Designing a minibinder against a HEAT repeat protein

How can a small helical protein cover a surface that is partly oily and partly polar? Burying aromatic rings is generally favorable, but covering a polar group costs it its water, so a binder must weigh shape against charge and hydrogen bonding. The target here is a PBS lyase HEAT domain protein repeat-containing protein from Virgisporangium ochraceum, or possibly one domain of it, and its mostly helical site mixes both kinds of chemistry.

Target sequence: MQQAIATTLGHLADPRAVGLLGRWRTHPQVQVRWSVCLALTPLAADDADALRHLVELTRDPHPPVRDWAYFGLYQTGQDTAQVRHALIAPDR

Starting binder, 86 residues: SKALLNLAKSSAKDLIKIYREKIKYKKERGASESELESDRDFFIENLISFLLQMIIMILETGDDDAKDHAKELLEFAKPAVKEVKN

Computed backbone of the complex, before any changes:
């Protein structure tokens, strides 16, 4: 059910959800982490914690989650040092 | 259960719109047909999982009209998933 909750929170785009979404960023289920990624995207333009969580998802162990996180950063238009650092990971 | 039905429909429409934008973005960046097919399959799996979870949540409300709302969501889900497939 956590996937459905995260998806609907993203649709509602309520900034009060950022803390919960951040706690689920490391959820064991890929479907939940994917939904967290999508839910954080509309919040990341105006919420620094949401942006940080989304940047961290670009390093998720599962390739589809990373791919969606990169697209989310693209959609938000965020071009911060934090975002650039994540995209140019020096320890790869 | 009506509010959950409406939320599920609205959320699914948003997901499909975002999926289409991502596919357009990836095509512009030269993604292979194999990569696009993999993205489609991953998205469809997650869309189906989301819709099924919403149906279960509707039924768990115990409302007198929960079964009707769950059936309505299922009838919405069938063409929505088919459209994403092709």
């Amino acid at each position: 059910m956590q996937q459905a909750i995260a998806t609907t929170l993203g649709h509602l785009a309520d900034p009060r959800a950022v803390g919960l979404l951040g706690r689920w960023r490391t959820h064991p289920q890929v479907q939940v982490r994917w939904s967290v990624c999508l839910a954080l995207t509309p919040l990341a333009a105006d919420d620094a914690d949401a942006l940080r969580h989304l940047v961290e998802l670009t390093r998720d162990p599962h390739p589809p989650v990373r791919d969606w996180a990169y697209f989310g950063l693209y959609q938000t238009g965020q071009d911060t040092a934090q975002v650039r650092h994540a995209l140019i990971a020096p320890d790869r | 259960s009506k509010a959950l039905l409406n939320l599920a429909k609205s959320s699914a429409k948003d997901l499909i719109k975002i999926y289409r934008e991502k596919i357009k973005y990836k095509k512009e960046r030269g993604a292979s047909e194999s990569e696009l097919e993999s993205d489609r399959d991953f998205f469809i799996e997650n869309l189906i999982s989301f819709l099924l979870q919403m149906i279960i949540m509707i039924l768990e409300t115990g409302d007198d009209d929960a079964k009707d709302h769950a059936k309505e969501l299922l009838e919405f889900a069938k063409p929505a998933v088919k459209e994403v497939k092709n």

All complexes described here are computed models, and all outcomes are predictions rather than measurements. The binder meets the target with its first two helices. Mutations are always in the binder, and each design is built from and compared with the incumbent, the best design so far.

1. What does Tyr19→Arg + Lys22→Glu + Phe42→Leu do? Result: The predicted effect is strongly negative. The variant cannot be placed reliably, so only the old contacts offer clues. In helix 1, Tyr19 grazes target Trp68, while Lys22 lies against target Trp68 and Phe71 and forms a salt bridge with Asp67. In helix 2, Phe42 meets target Val30, Trp34, Pro64 and Trp68. Charge repulsion and lost ring surface may both contribute.

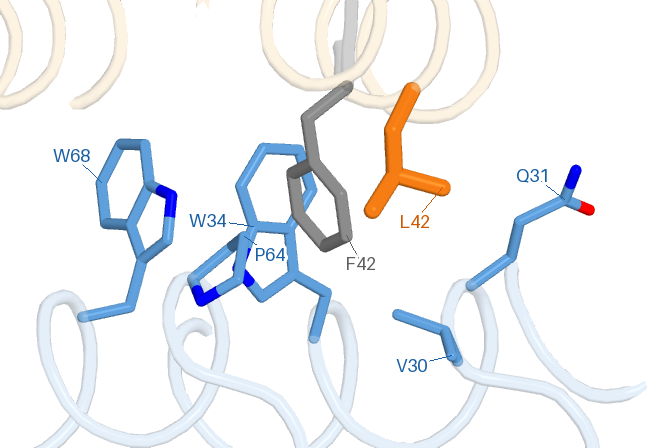
Phe42→Leu beside target Trp34, Pro64 and Trp68, with the old side chain gray, the new one orange and target residues blue. Throughout, dashed lines are the polar contacts of just the one model drawn; the text goes by what most predictions agree on, which may be fewer bonds.

2. How does Glu21→Trp + Lys22→Glu + Tyr25→Met fare? Result: Predicted binding is greatly reduced. Again no trustworthy complex emerges. In the incumbent, Glu21 hydrogen-bonds to target Gln75, and Tyr25 rests on target Phe71 and Tyr74. Glu22 would face the like-charged target Asp67, making it a suspect, though it is not tested alone.

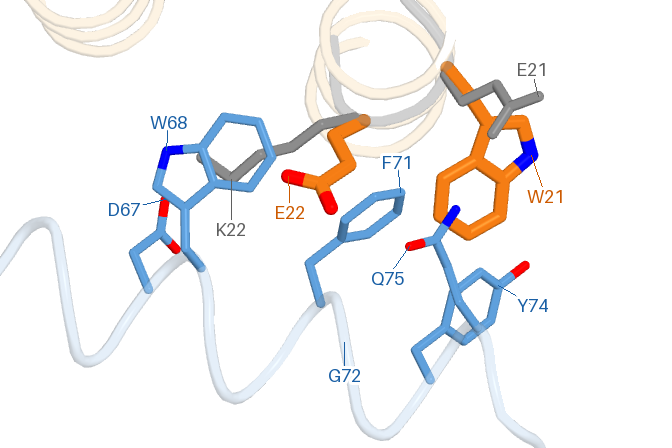
Lys22→Glu and Glu21→Trp near target Asp67, Phe71 and Gln75, with the variant laid onto the earlier pose.

3. What follows from Lys22→Ser + Phe42→Tyr + Phe43→Val? Result: The combination is predicted to be highly deleterious. Its placement is uncertain. All three original side chains touch target Trp68, and both phenylalanines also touch Trp34, so shortening two and adding a hydroxyl to the third plausibly disrupts the cover over these rings.

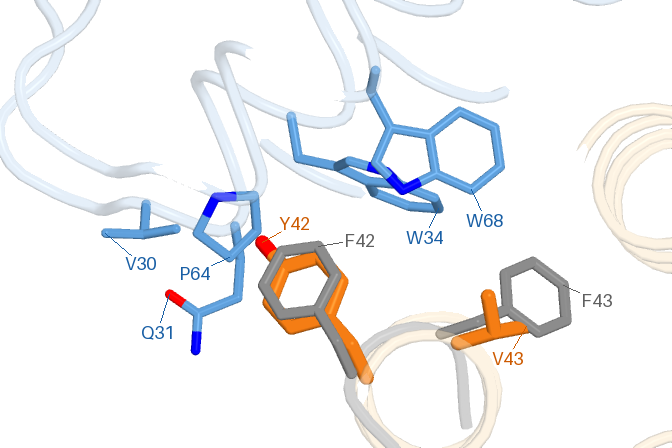
Phe42→Tyr and Phe43→Val near target Trp34 and Trp68, with the variant laid onto the earlier pose.

4. And Glu21→Asn + Lys22→Ile? Result: Predicted binding is reduced. Asn21 trades the hydrogen bond to target Gln75 for contact with Phe71. Ile22 keeps target Trp68 and Phe71 but no longer reaches Asp67, and binder Phe42 loses Trp68. The branched side chain may cover too little to repay the lost polar interactions.

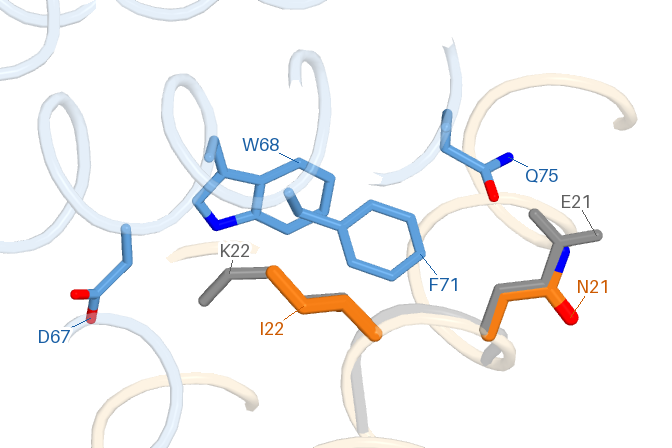
Lys22→Ile and Glu21→Asn near target Asp67, Trp68, Phe71 and Gln75, with the old binder laid onto the new pose.

5. What happens with Phe42→Ser + Glu45→Leu + Ser49→Asn in helix 2? Result: The predicted effect is negative. Ser42 keeps none of the ring's contacts, Leu45 loses a marginal touch with target Gln31, and Asn49 only brushes target Gln3, where serine made a hydrogen bond. Uncovering the hydrophobic patch around target Trp34 is a likely cost.

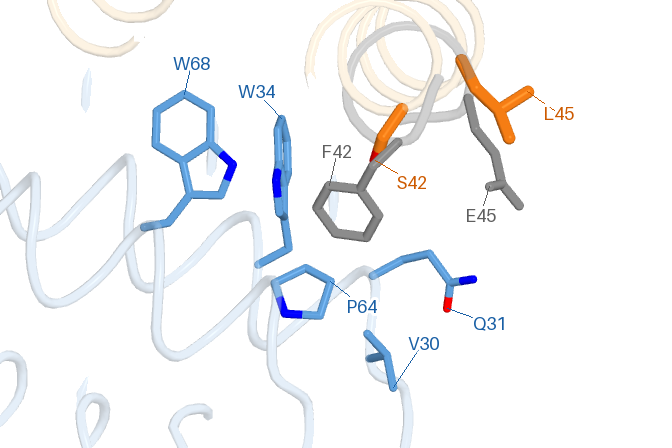
Phe42→Ser and Glu45→Leu near target Gln31, Trp34 and Pro64.

6. Does Ile18→Val + Phe43→Met make a difference? Result: The pair is predicted to be neutral, and the incumbent stays. Val18 still touches target Trp68, and Met43 still meets target Trp34 and Trp68. A flexible methionine can apparently stand in for this ring.

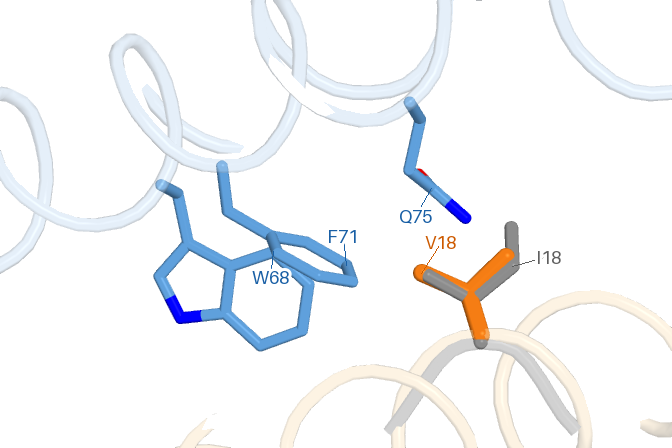
Ile18→Val beside target Trp68 and Phe71.

7. What about Ser11→Thr + Phe42→Met + Ser49→Glu? Result: These mutations are predicted to be deleterious. Thr11 adds target Thr7 and Thr8 to its His11 contact, and binder Ser10 gains a hydrogen bond to that histidine. However, Met42 retains only target Pro64, and Glu49 touches target Gln3 without hydrogen bonding. Methionine seems a poorer substitute at 42 than at 43, although position 49 may share the blame.

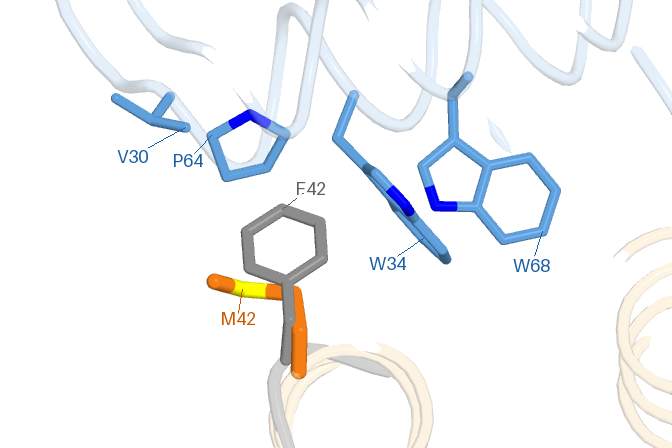
Phe42→Met near target Val30, Trp34, Pro64 and Trp68.

8. Where does Lys22→Tyr + Phe43→Tyr + Met54→Arg lead? Result: Predicted binding is sharply reduced. The model gives no dependable arrangement. The mutations bring hydroxyls toward the target's aromatic patch and a charge to where Met54 lies against target Ala4 and Thr8. Any of these could be costly to bury.

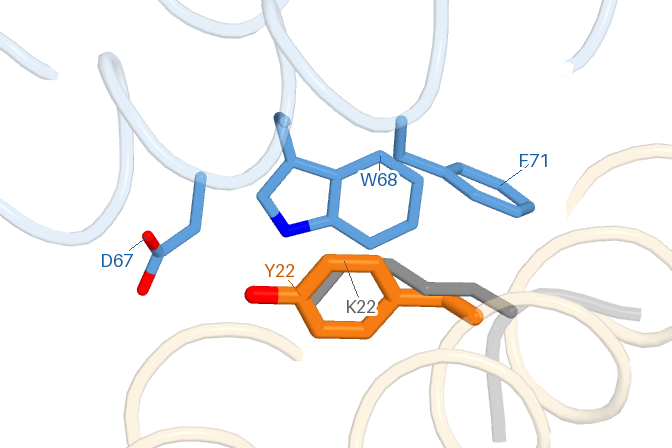
Lys22→Tyr near target Asp67, Trp68 and Phe71.

9. How does the interface respond to Asp14→Glu + Glu21→Gln? Result: Predicted binding is essentially unchanged. Glu14 preserves the hydrogen bond to target His11, and Gln21 the one to target Gln75, suggesting that neither exact length at 14 nor charge at 21 is critical. Binder Ser10 also gains a bond to target His11, but the incumbent stays.

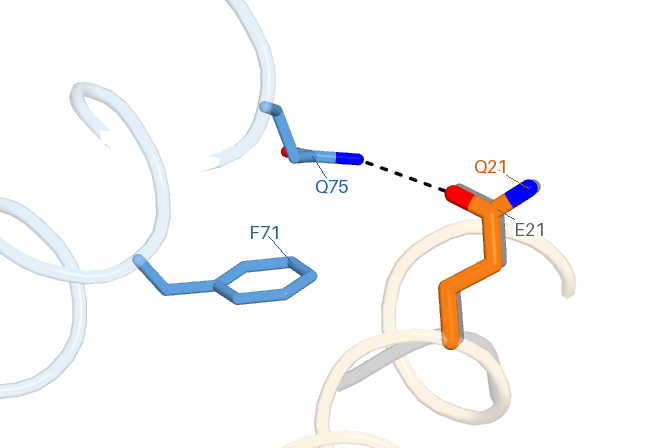
Glu21→Gln beside target Phe71 and Gln75.

10. What comes of Ser10→Ala + Lys22→Phe? Result: The predicted effect is positive, and this becomes the incumbent. Ala10 keeps contact with target His11. Phe22 gives up the salt bridge but still lies against target Asp67, Trp68 and Phe71, while binder Phe42 loses Trp68. A phenyl ring probably suits these aromatic neighbors, though alanine's preference for helices could also help.

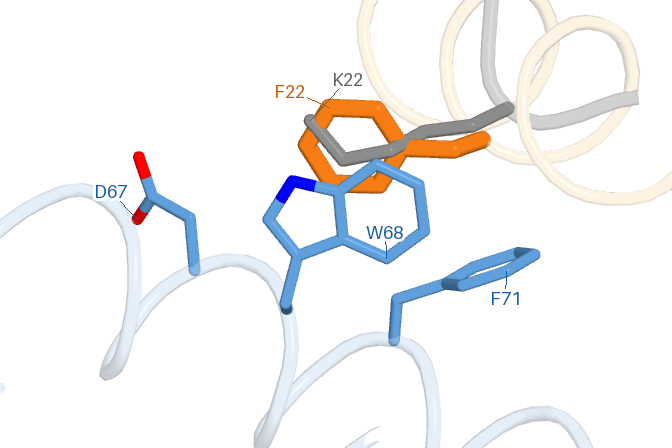
Lys22→Phe beside target Asp67, Trp68 and Phe71.

11. What is the effect of Ser11→Thr + Leu36→Ile + Gln53→Asp? Result: It is predicted to be neutral, so nothing is kept. Thr11 adds contact with target Thr7, and position 36 remains off the interface. The shorter Asp53 keeps a hydrogen bond to the backbone of target Met1 but loses those to Gln3 and the Ala4 backbone. That network seems adaptable, unless threonine offsets the loss.

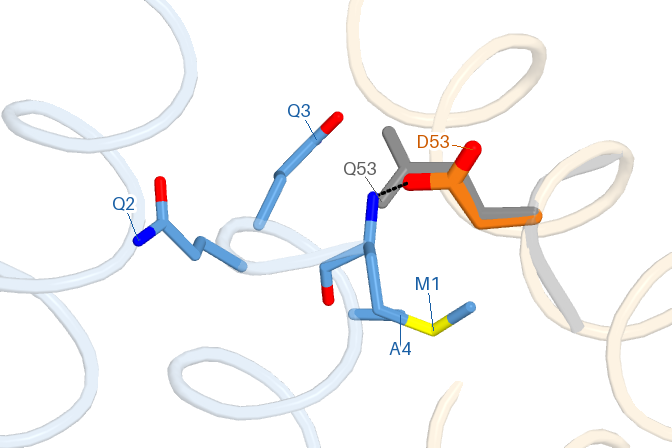
Gln53→Asp near target Met1, Gln3 and Ala4.

12. How does Glu28→Leu + Ser49→Tyr compare? Result: Predicted binding is about the same, leaving the incumbent in place. Position 28 only skims target Tyr74 either way. Tyr49 exchanges the hydrogen bond to target Gln3 for contact with Gln3 and Gln31. Binder Leu15 and Phe43 gain target Trp34 and Trp68, respectively, while binder Gln53 loses its bond to target Ala4 and Met54 its contact there. Gains and losses may cancel.

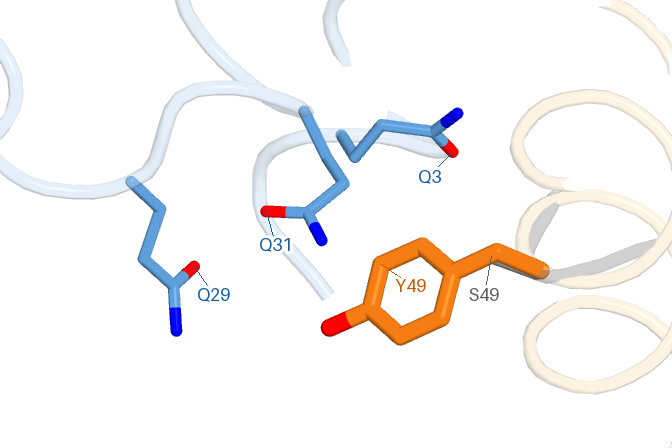
Ser49→Tyr near target Gln3 and Gln31.

13. What do Ile18→Ser + Arg40→Gln + Lys67→Ile bring? Result: They are predicted to be beneficial, and all three enter the incumbent. Ser18 still touches target Trp68, and binder Leu15 gains target Trp34. Binder positions 40 and 67, the latter in helix 3, have no lasting contact with the target before or after. The helix may settle differently with a smaller residue at 18, but the contacts do not identify the cause.

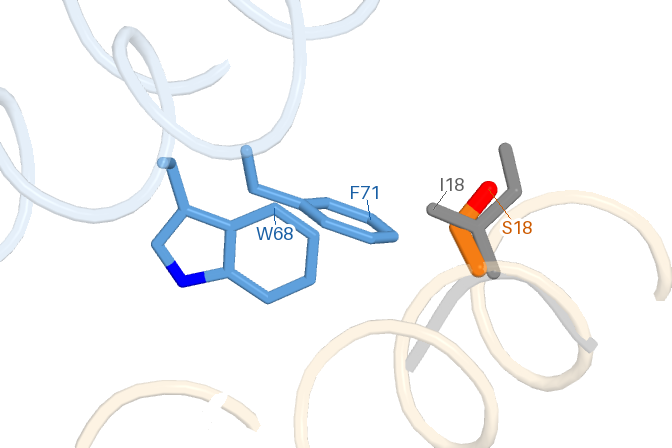
Ile18→Ser beside target Trp68 and Phe71.

14. Does Glu21→Val + Phe43→Met alter the picture? Result: The predicted effect is negligible, and the incumbent stands. Glu21 by now only grazes target Phe71 and Gln75, whereas Val21 rests against Phe71. Met43 maintains contact with target Trp34, and binder Phe42 loses a contact with target His62. Methionine again appears acceptable at 43.

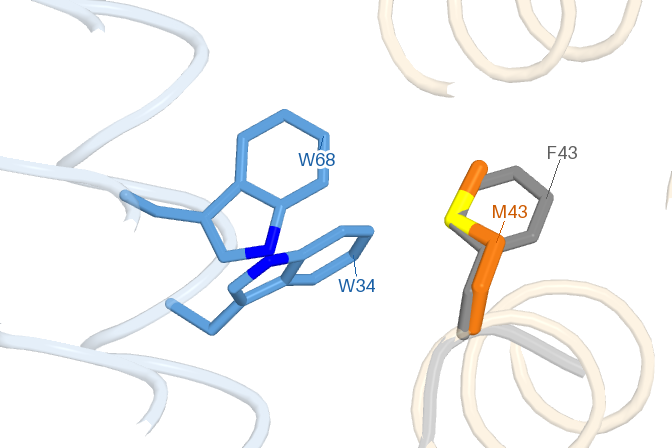
Phe43→Met near target Trp34 and Trp68.

15. What happens with Leu7→Arg + Phe50→Ser? Result: Predicted binding is reduced. Leu7 lies on target Thr8 and Leu12, and Phe50 on target Ala4, Thr7 and Thr8, but their replacements make only glancing contact. Binder Ala10 and Asp14 also lose close contact with target His11, and binder Leu15 with target Trp34. Removing both hydrophobic side chains probably loosens this end of the interface.

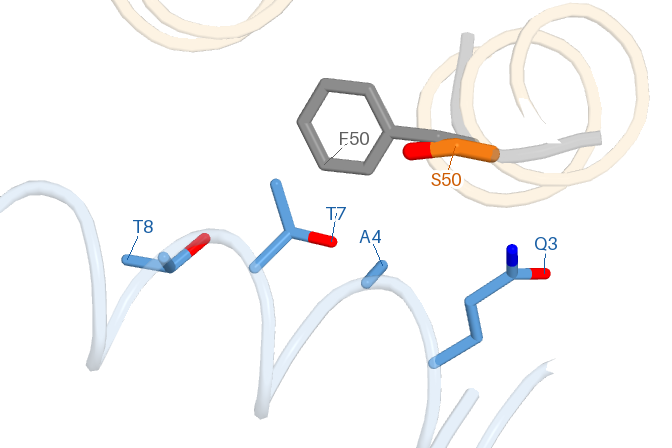
Phe50→Ser near target Gln3, Ala4, Thr7 and Thr8.

16. And Leu7→Trp + Glu21→Trp + Phe43→Val? Result: The predicted effect is strongly negative. Trp7 adds a hydrogen bond to target Thr8 and contact with His11, yet binder Ala10, Leu15 and Phe50 lose target His11, Thr7 and Thr8, respectively. Trp21 hardly reaches target Phe71, and Val43 touches target Trp68 instead of Trp34. The bulky ring at 7 may push its neighbors away, though the other mutations could matter as much.

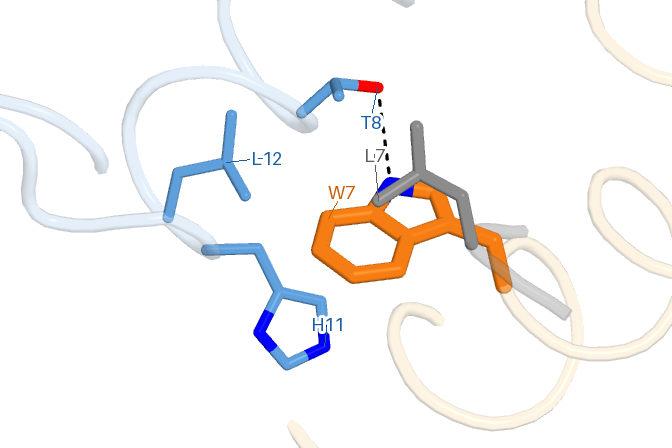
Leu7→Trp beside target Thr8, His11 and Leu12.

17. What does Lys2→Pro + Glu33→Asp do? Result: Predicted binding is improved, making this the incumbent. Neither position 2, in the opening loop, nor position 33, in helix 2, holds a contact with the target before or after. Proline and aspartate often suit the beginnings of helices, so an effect on the binder's own fold is conceivable, but the interface offers no explanation.

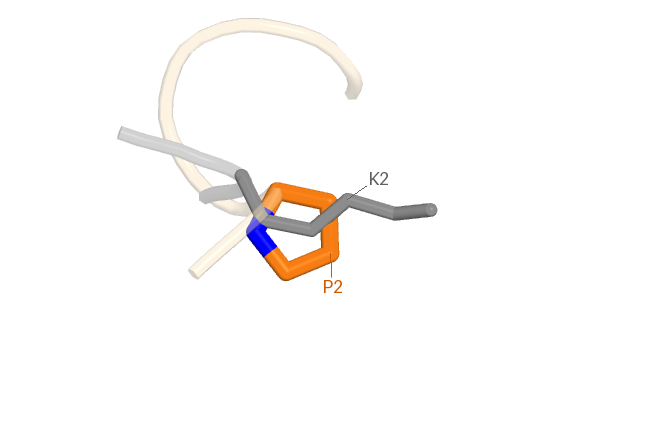
Lys2→Pro, with no target residue close enough to be drawn.

18. How does Phe22→Val + Tyr25→Asn fare? Result: The pair is predicted to be severely deleterious. Val22 keeps target Trp68 and Phe71 but loses Asp67, and Asn25 abandons target Phe71 and Tyr74. Binder Tyr19 and Phe43 gain target Trp68, and binder Lys26 gains close contact with target Asp67, but these apparently cannot replace two rings.

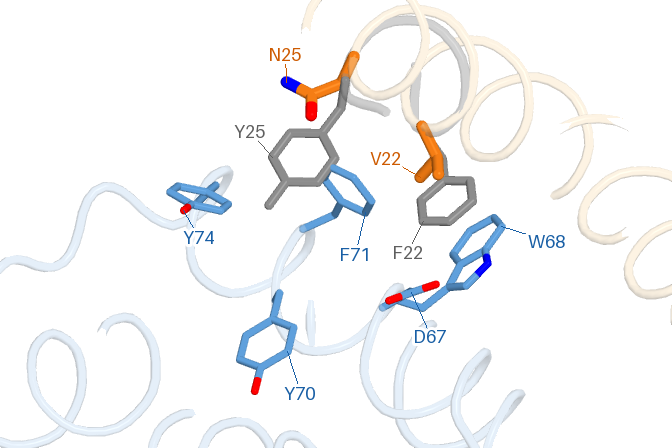
Phe22→Val and Tyr25→Asn near target Asp67, Trp68, Phe71 and Tyr74.

The best overall is design 17, which carries Lys2→Pro + Ser10→Ala + Ile18→Ser + Lys22→Phe + Glu33→Asp + Arg40→Gln + Lys67→Ile. Its predicted binding is greatly improved over the start, and its interface is modeled with confidence.

Final sequence: SPALLNLAKASAKDLIKSYREFIKYKKERGASDSELESDQDFFIENLISFLLQMIIMILETGDDDAIDHAKELLEFAKPAVKEVKN

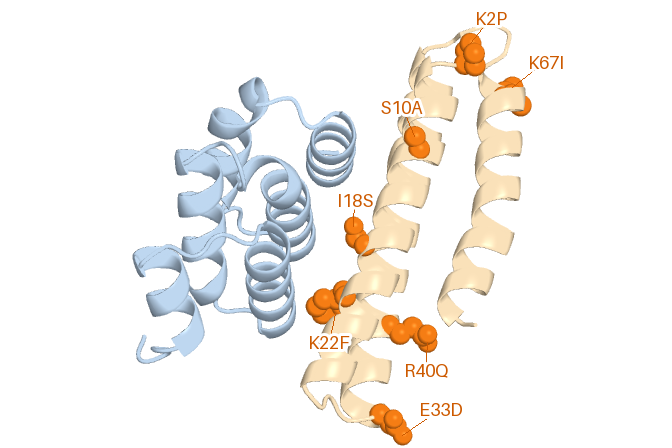
The whole final complex, with the target pale blue, the binder pale orange and side chains that differ from the start as orange spheres.

What, then, does this target want? Since mutations always come in groups, each preference is an inference. The predictions favor broad aromatic cover: binder Phe22 and Tyr25 over the target's Trp68, Phe71 and Tyr74, and binder Phe42 against target Trp34 and Pro64. Binder position 43 accepts phenylalanine or methionine, and a small residue suffices at 18. At the other end, they favor binder Leu7 and Phe50 along the target's Ala4-to-Leu12 stretch.

Polar contacts look more adaptable. The best design pairs binder Asp14 with target His11, binder Lys26 with target Asp67, and binder Asn46, Ser49 and Gln53 with target Gln3. Some substitutions at 14, 21, 49 and 53 appear in neutral designs, and the salt bridge from position 22 is dispensable when phenylalanine takes its place.

The predictions disfavor designs with acidic, small or branched residues at binder position 22, and tyrosine there also appears only in a poor design. The same caution applies to replacing Tyr25 or Phe42, to valine at 43 and serine at 50, to arginine at 7 or 54, and to tryptophan at 7 or 21.